Reading a minibinder interface on elongation factor Tu

A phenylalanine sits on a surface loop of elongation factor Tu from Clostridia, with a threonine, a histidine and a proline close by. This patch is the target of an 80-residue helical minibinder. All structures and binding effects described here are model predictions, and experiments might show something different.

Target sequence: MDRKEIERGQVLAKPGSIKPHTKFNAEVYVLTKEEGGRHTPFFNGYRPQFYFRTTDVTGVAHLPEGVEMVMPGDNVKISIDLITPIAIEEGLRFAIREGGRTVGAGVVTGVRE

Starting binder: GALAEIFALMREIERLLRREDYGSEAVVARMNELLGRAEVLAAGDREAQEILDVDLTRMIHRVLKEQGAEEERRRRRRNQ

In silico complex, binder last:
């Protein structure tokens, strides 16, 4: 490993471990209000926090073509662009949060970047 | 009060949904912002939350249906 990579504060990891990414696809369930979730829908470009393990990361949810909005209680496939890289792999589960409140849950179905 | 602000937010959301460019990035970003504000204003207020659950949701579905019908009518007139 290049010494400059280590000096940039890169977390050293074992070969084959989970790598940092910012872009991934997921299948998401949006909680109903009865489950403690949102009372309102959201549209393309929604910017909640994505909670992985112990870390919240802000990201942007991109809705599939032809889907204008997502209602509480919906299952939806979304593409997520995080503002900060984190270790992600297919099958990793996460929560969607607003102000520390869980409003949805998802599973990574693929990594894009 | 909170109820008055929520009704004002709902009117603004309706206005944005009725624009021909309501699907544009700028308009949807504004709508997401207003919806987020409505969530915050209604927090801990059951009457306000009921308005979001019922009245806001009904308004959004109604307006989106009307917008689809208007676009179809405009498309048919252009093709004549």

At the start, binder helix 2 runs along the target loop from R38 to Y46, while helix 3 reaches part of that loop and target K33, M69 and M71. Each variant is made from the template, meaning the best design so far, and compared with it.

What happens when the binder takes N to F at position 32 and I to V at position 60?

Result: The pair is predicted to diminish binding. In helix 2, binder N32 hydrogen-bonds to the backbone of target F43 and N44 and rests against F43 and Y46. In helix 3, I60 touches target P41 and M69. The variant cannot be placed reliably. Phenylalanine cannot supply those hydrogen bonds and valine has less reach than isoleucine, so either could be responsible.

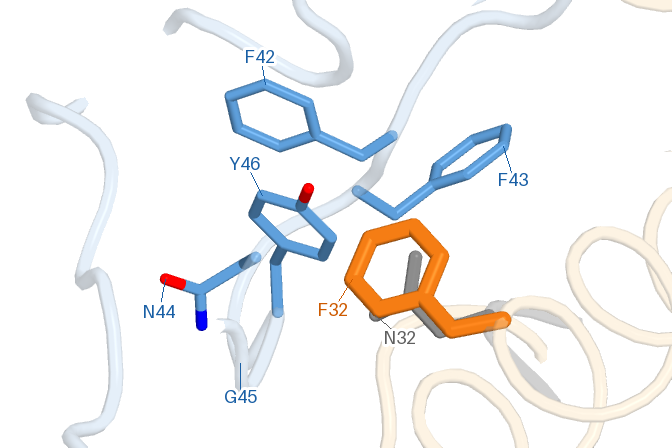
N to F at position 32, overlaid on the template's pose near target F43, N44 and Y46, with the old side chain gray, the new one orange and target residues blue. These views use one predicted model apiece and draw its polar contacts as dashes; the discussion ignores those that don't recur across predictions.

How does the binder fare with L to M at position 17 and E to L at position 39?

Result: This variant scores below the template. Binder L17, in helix 1, touches target F43. Binder E39, in helix 2, hydrogen-bonds to the backbone of target H39 and T40 and to the T40 side chain, and forms a salt bridge with R101. The new pose is uncertain. Losing that polar network is a plausible cost, though methionine may contribute.

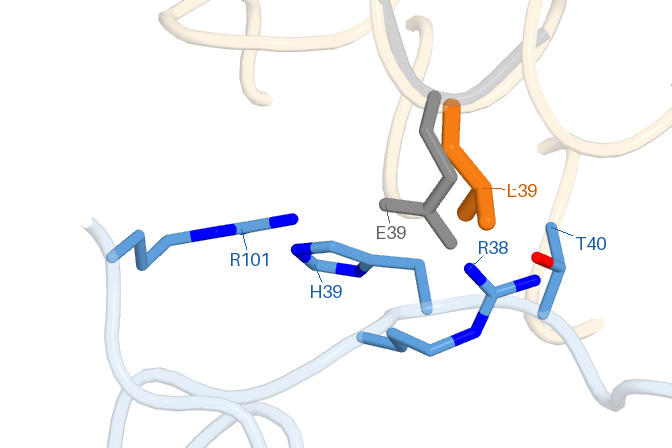
E to L at position 39, overlaid on the template's pose beside target R38, H39, T40 and R101.

Does G to S at position 1 make a difference?

Result: The variant is a poorer predicted binder. This glycine, at the tip of the binder chain, has no lasting contact with the target, and the serine version has no dependable pose. The contacts do not explain the drop.

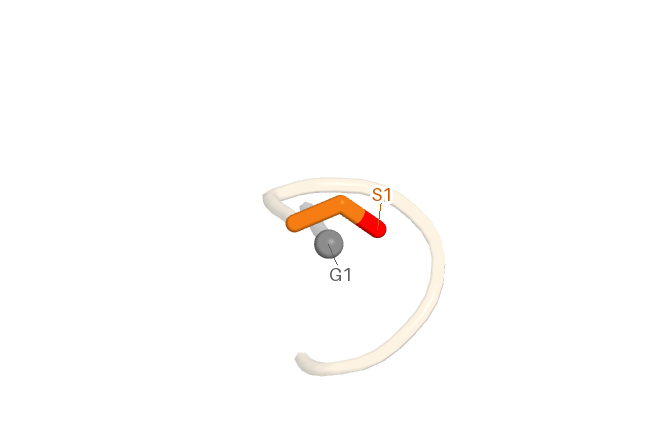
G to S at position 1, overlaid on the template's pose, with no target residue near enough to draw.

What about reversing a charge, with R to E at position 62?

Result: Predicted binding is about unchanged, and the template stays. Binder R62 lies in helix 3 without consistently touching the target, which may be why its charge matters little, although the variant's placement is uncertain.

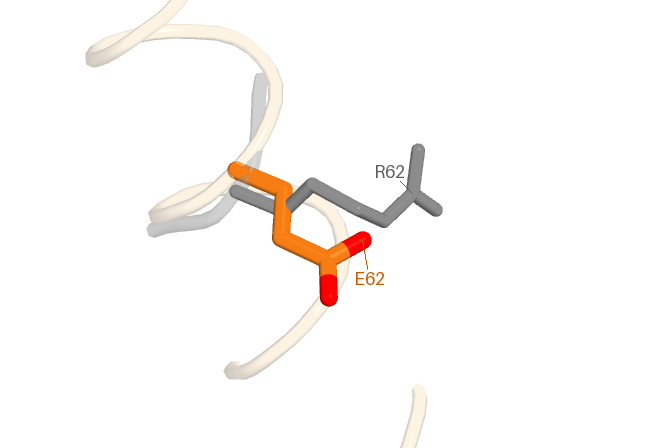
R to E at position 62, with no target residue close enough to show.

Where do N to V at position 32 and H to F at position 61 leave the design?

Result: By the model, it is less likely to bind. Valine lacks the amide with which binder N32 holds the target backbone, and phenylalanine replaces a helix 3 histidine that leans on target M69. The pose is unresolved, and the two effects cannot be separated.

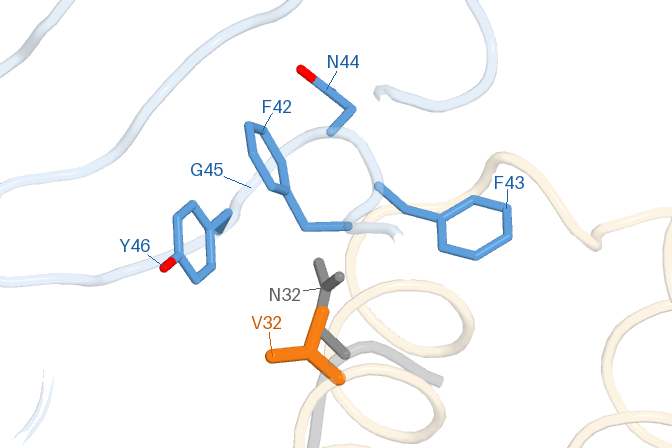
N to V at position 32, overlaid on the template's pose by target F43, N44 and Y46.

What follows from G to R at position 68?

Result: The substitution is predicted to boost binding greatly. The glycine in binder helix 3 makes no regular contact, whereas arginine forms a salt bridge with target E68, which happens to share its number. A long, positive side chain suits this acidic neighbour, and replacing glycine may also steady the helix. This variant becomes the template.

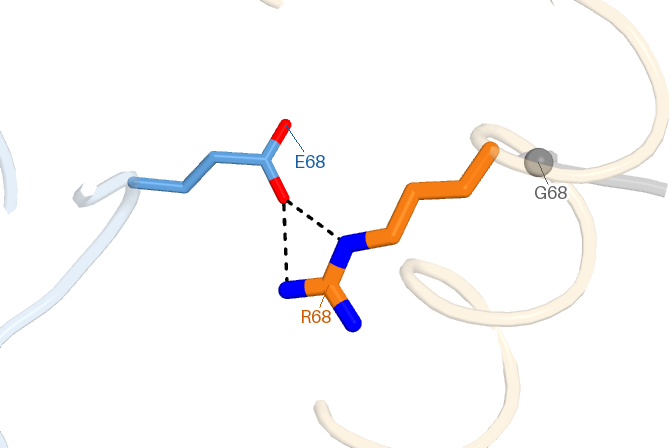
G to R at binder position 68, with target E68.

How does the model respond to N to D at position 32?

Result: The variant scores far below the template and cannot be positioned with confidence. Aspartate is nearly the shape of asparagine, but it is charged and its side chain cannot donate a hydrogen bond. This suggests that the backbone at target F43 and N44 needs a donor, which phenylalanine and valine also lack.

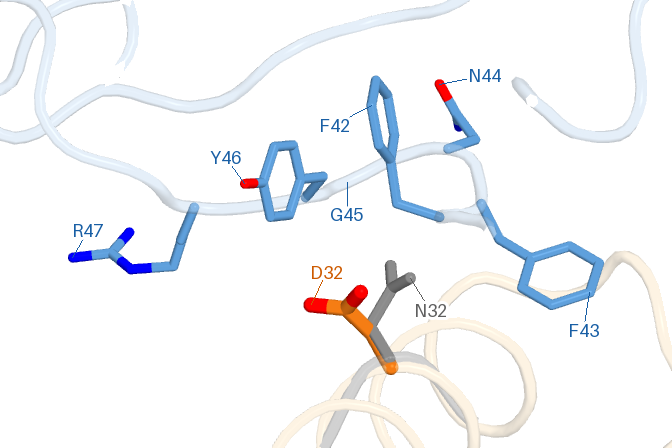
N to D at position 32, overlaid on the template's pose along target F42 through R47.

What comes of L to V at position 35 together with D to S at position 53?

Result: Together they make a poorer predicted binder. Binder L35, in helix 2, covers target T40, P41 and F43, while valine reaches only T40. In helix 3, D53 touches target K33 and hydrogen-bonds to H39, while serine bonds to K33 and lets go of H39. A new salt bridge from binder E50 to target K33 apparently does not make up for the losses.

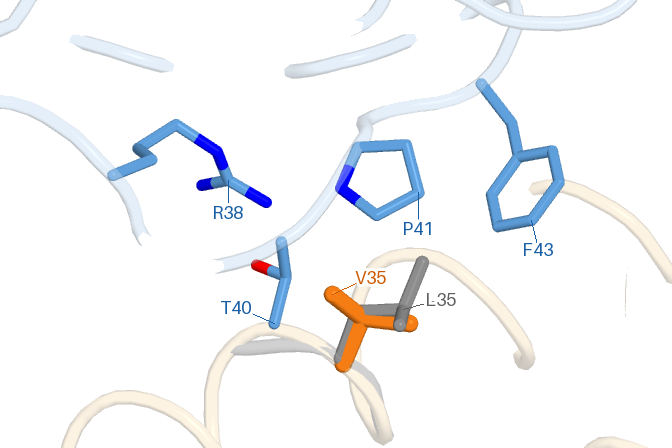
L to V at position 35, among target R38, T40, P41 and F43.

Which way does V to N at position 28 move the prediction?

Result: The design is far more likely to bind, by the model, and N28 is carried forward. Both side chains touch target F43 from helix 2. Nearby, binder Y22 shifts its packing from target E68 to F43, and binder N32 gains contact with target Y46 while losing its bond to the N44 backbone. The binder may settle better around F43, but the contacts do not clearly explain so large a gain.

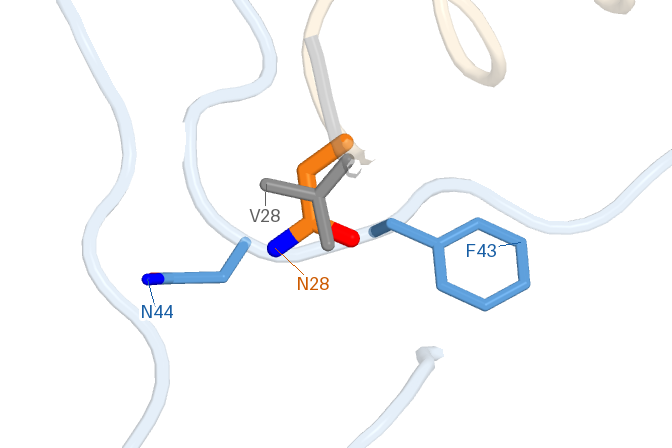
V to N at position 28, beside target F43 and N44.

What is the effect of L to H at position 35 with Q to T at position 49?

Result: These substitutions are predicted to diminish binding sharply. Histidine keeps the leucine's contacts with target T40 and F43 and adds P41, but puts a polar ring on a largely nonpolar patch. In helix 3, threonine only grazes target H39, where glutamine rests against it. Binder L17 and Y22 also lose target F43, and binder L52 loses H39. Either substitution could be the cause.

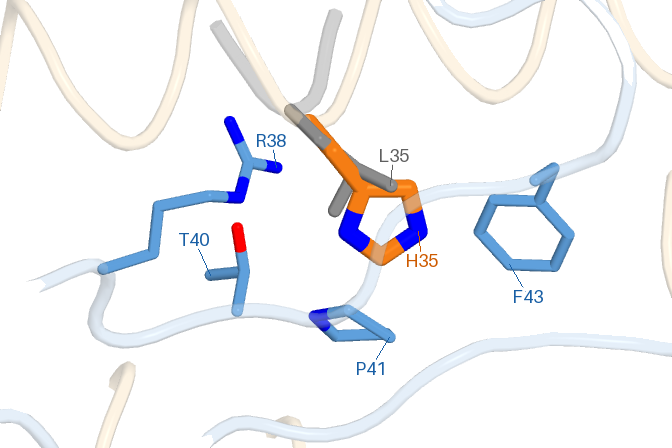
L to H at position 35, with target R38, T40, P41 and F43.

And D to L at position 53, on its own?

Result: This is a much poorer predicted binder. Aspartate hydrogen-bonds to target H39 and lies against K33, whereas leucine only brushes H39 and T40. The position seems to need a polar partner for H39, a role that serine also fails to fill.

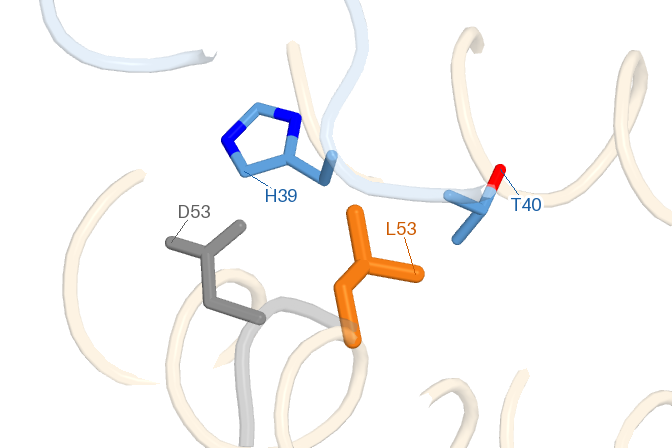
D to L at position 53, with the old binder overlaid on the new pose near target H39 and T40.

How do G to L at position 23 and M to V at position 31 compare with the template?

Result: The variant scores above it, and both substitutions are kept. In a binder loop, L23 now lies against target E68, where glycine has no stable contact. In helix 2, V31 touches target F43 as methionine does. Binder N32 regains its bond to the target N44 backbone, and binder L64 meets F43 as Y22 leaves it. The added packing may help, but neither substitution can take the credit alone.

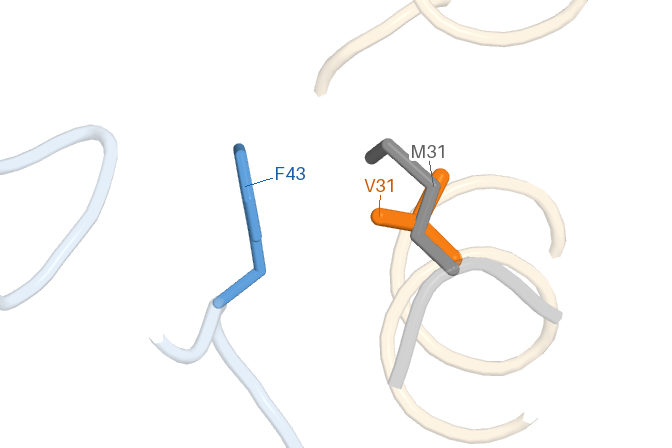
M to V at position 31, next to target F43.

What if L to V at position 35 is paired with E to A at position 39?

Result: Binding becomes far less likely, by the model. Valine keeps target T40 but loses F43, and alanine holds none of the glutamate's contacts with target R38, H39, T40 and R101. Binder Q49 gains a hydrogen bond to target H39 and binder D53 a salt bridge to K33, but these seem too little to offset the loosening of helix 2.

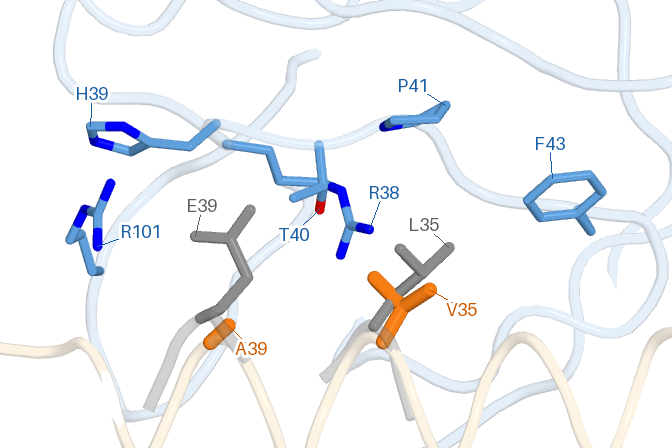
E to A at position 39 and L to V at position 35, with target H39, T40, F43 and R101.

What does E to S at position 39 do by itself?

Result: It is predicted to diminish binding. Serine is polar but short and uncharged, and it makes only faint contact with target T40. The glutamate's hydrogen bonds and its salt bridge to target R101 disappear, and binder L52 slips off target H39. Reach and negative charge both appear useful here, consistent with the leucine and alanine variants.

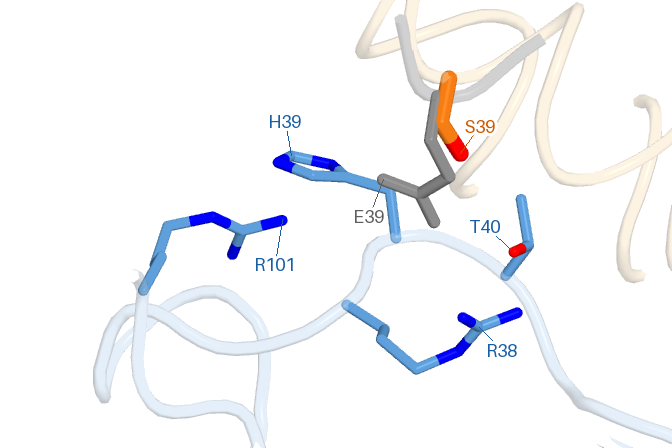
E to S at position 39, facing target R38, H39, T40 and R101.

How does L to N at position 35 turn out?

Result: It scores below the template. Asparagine keeps target T40 and adds a hydrogen bond to the P41 backbone, yet gives up the leucine's contact with F43. A polar group must shed water to enter an interface, so the new bond may be worth less than the nonpolar contact it replaces.

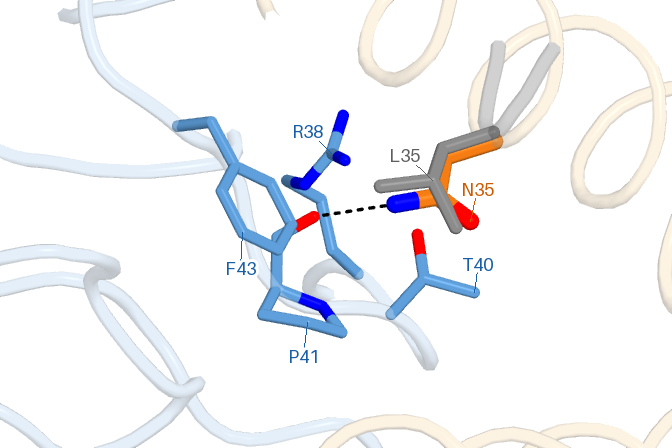
L to N at position 35, near target R38, T40, P41 and F43.

What happens with R to Y at position 68?

Result: Tyrosine gives a poorer predicted binder. It still lies against target E68, but a hydrogen bond replaces the arginine's salt bridge, and binder Y22 loses its own hydrogen bond to that glutamate. Charge therefore seems to be part of what arginine contributes.

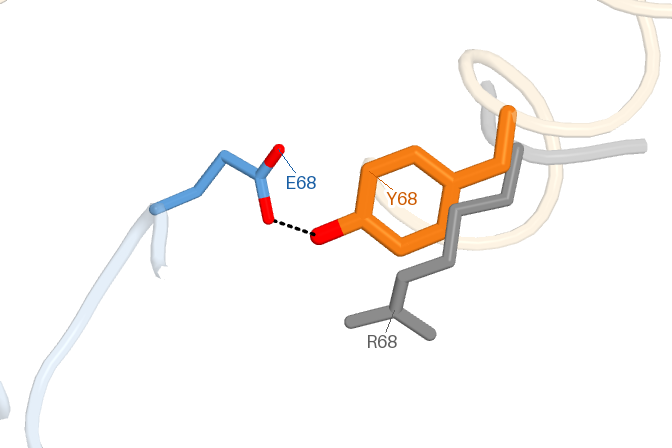
R to Y at binder position 68, beside target E68.

Where does a variant with L to T at position 23 and N to L at position 32 stand?

Result: It scores far below the template, with no trustworthy pose. Threonine replaces the leucine that touches target E68, and leucine at 32 cannot reproduce the amide's bonds to the target F43 and N44 backbone. That fits the other variants at 32, although the share due to position 23 is unknown.

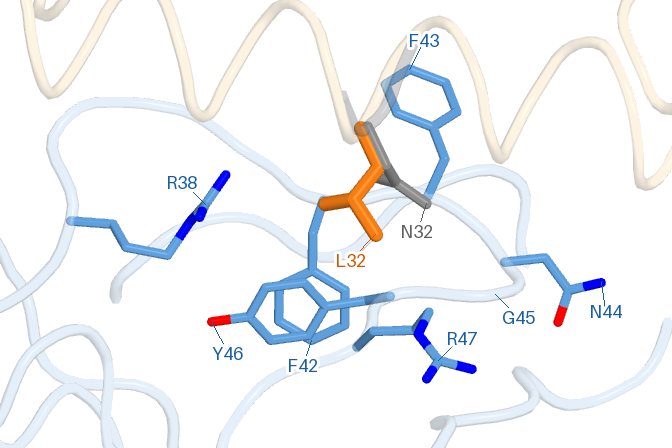
N to L at position 32, overlaid on the template's pose near target F43, N44 and Y46.

What does the model make of L to Y at position 35?

Result: The substitution is predicted to diminish binding greatly. Leucine fits against target T40 and F43, and tyrosine may be too bulky for that space, though no reliable pose is available to check. Smaller, polar and aromatic replacements all appear in poorer variants, suggesting that both size and nonpolar character matter.

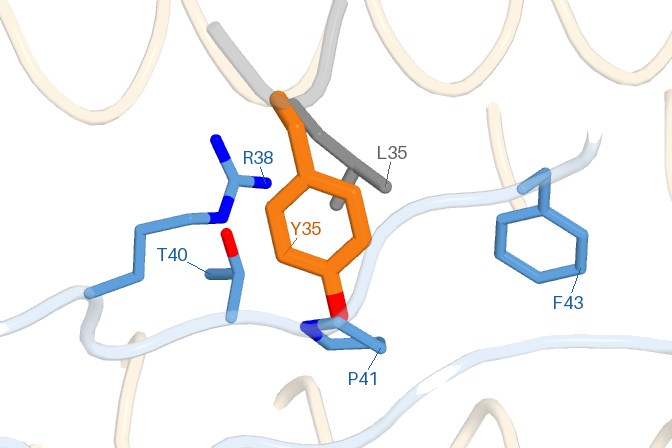
L to Y at position 35, overlaid on the template's pose among target R38, T40, P41 and F43.

The best design of the series carries G to L at position 23, V to N at position 28, M to V at position 31 and G to R at position 68. It is a far better predicted binder than the start, and its interface is modelled with confidence.

Final binder: GALAEIFALMREIERLLRREDYLSEAVNARVNELLGRAEVLAAGDREAQEILDVDLTRMIHRVLKEQRAEEERRRRRRNQ

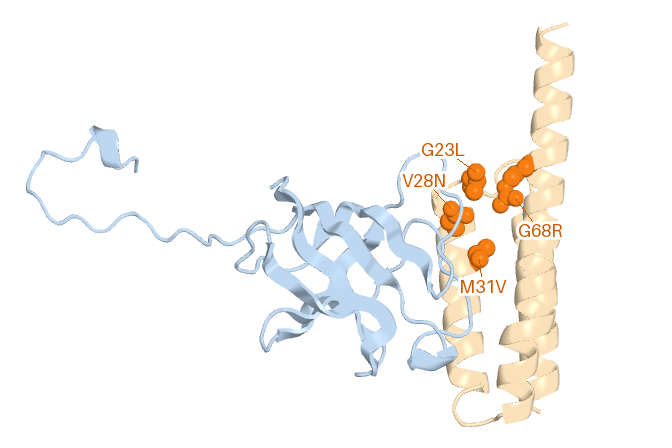
The whole final complex, with the target pale blue, the binder pale orange and the side chains that differ from the start as orange spheres.

Against this target, the predictions favor surrounding F43 with mostly aliphatic side chains, here binder L17, V31, L35 and L64, along with asparagine at 28. They also favor specific polar partners for the same target loop: asparagine at binder position 32 for the F43 and N44 backbone, glutamate at 39 for H39, T40 and R101, and aspartate at 53 for H39. At target E68, the preferred arrangement is an arginine salt bridge from binder position 68, accompanied by Y22 and L23. Binder I60, H61 and L64 cover target M69, though none is tested alone.

The predictions argue against removing the hydrogen-bond donor at binder position 32, using short or uncharged residues at 39, placing leucine at 53 or giving up the positive charge at 68. At 35, they favor keeping leucine and avoiding smaller, polar or aromatic side chains.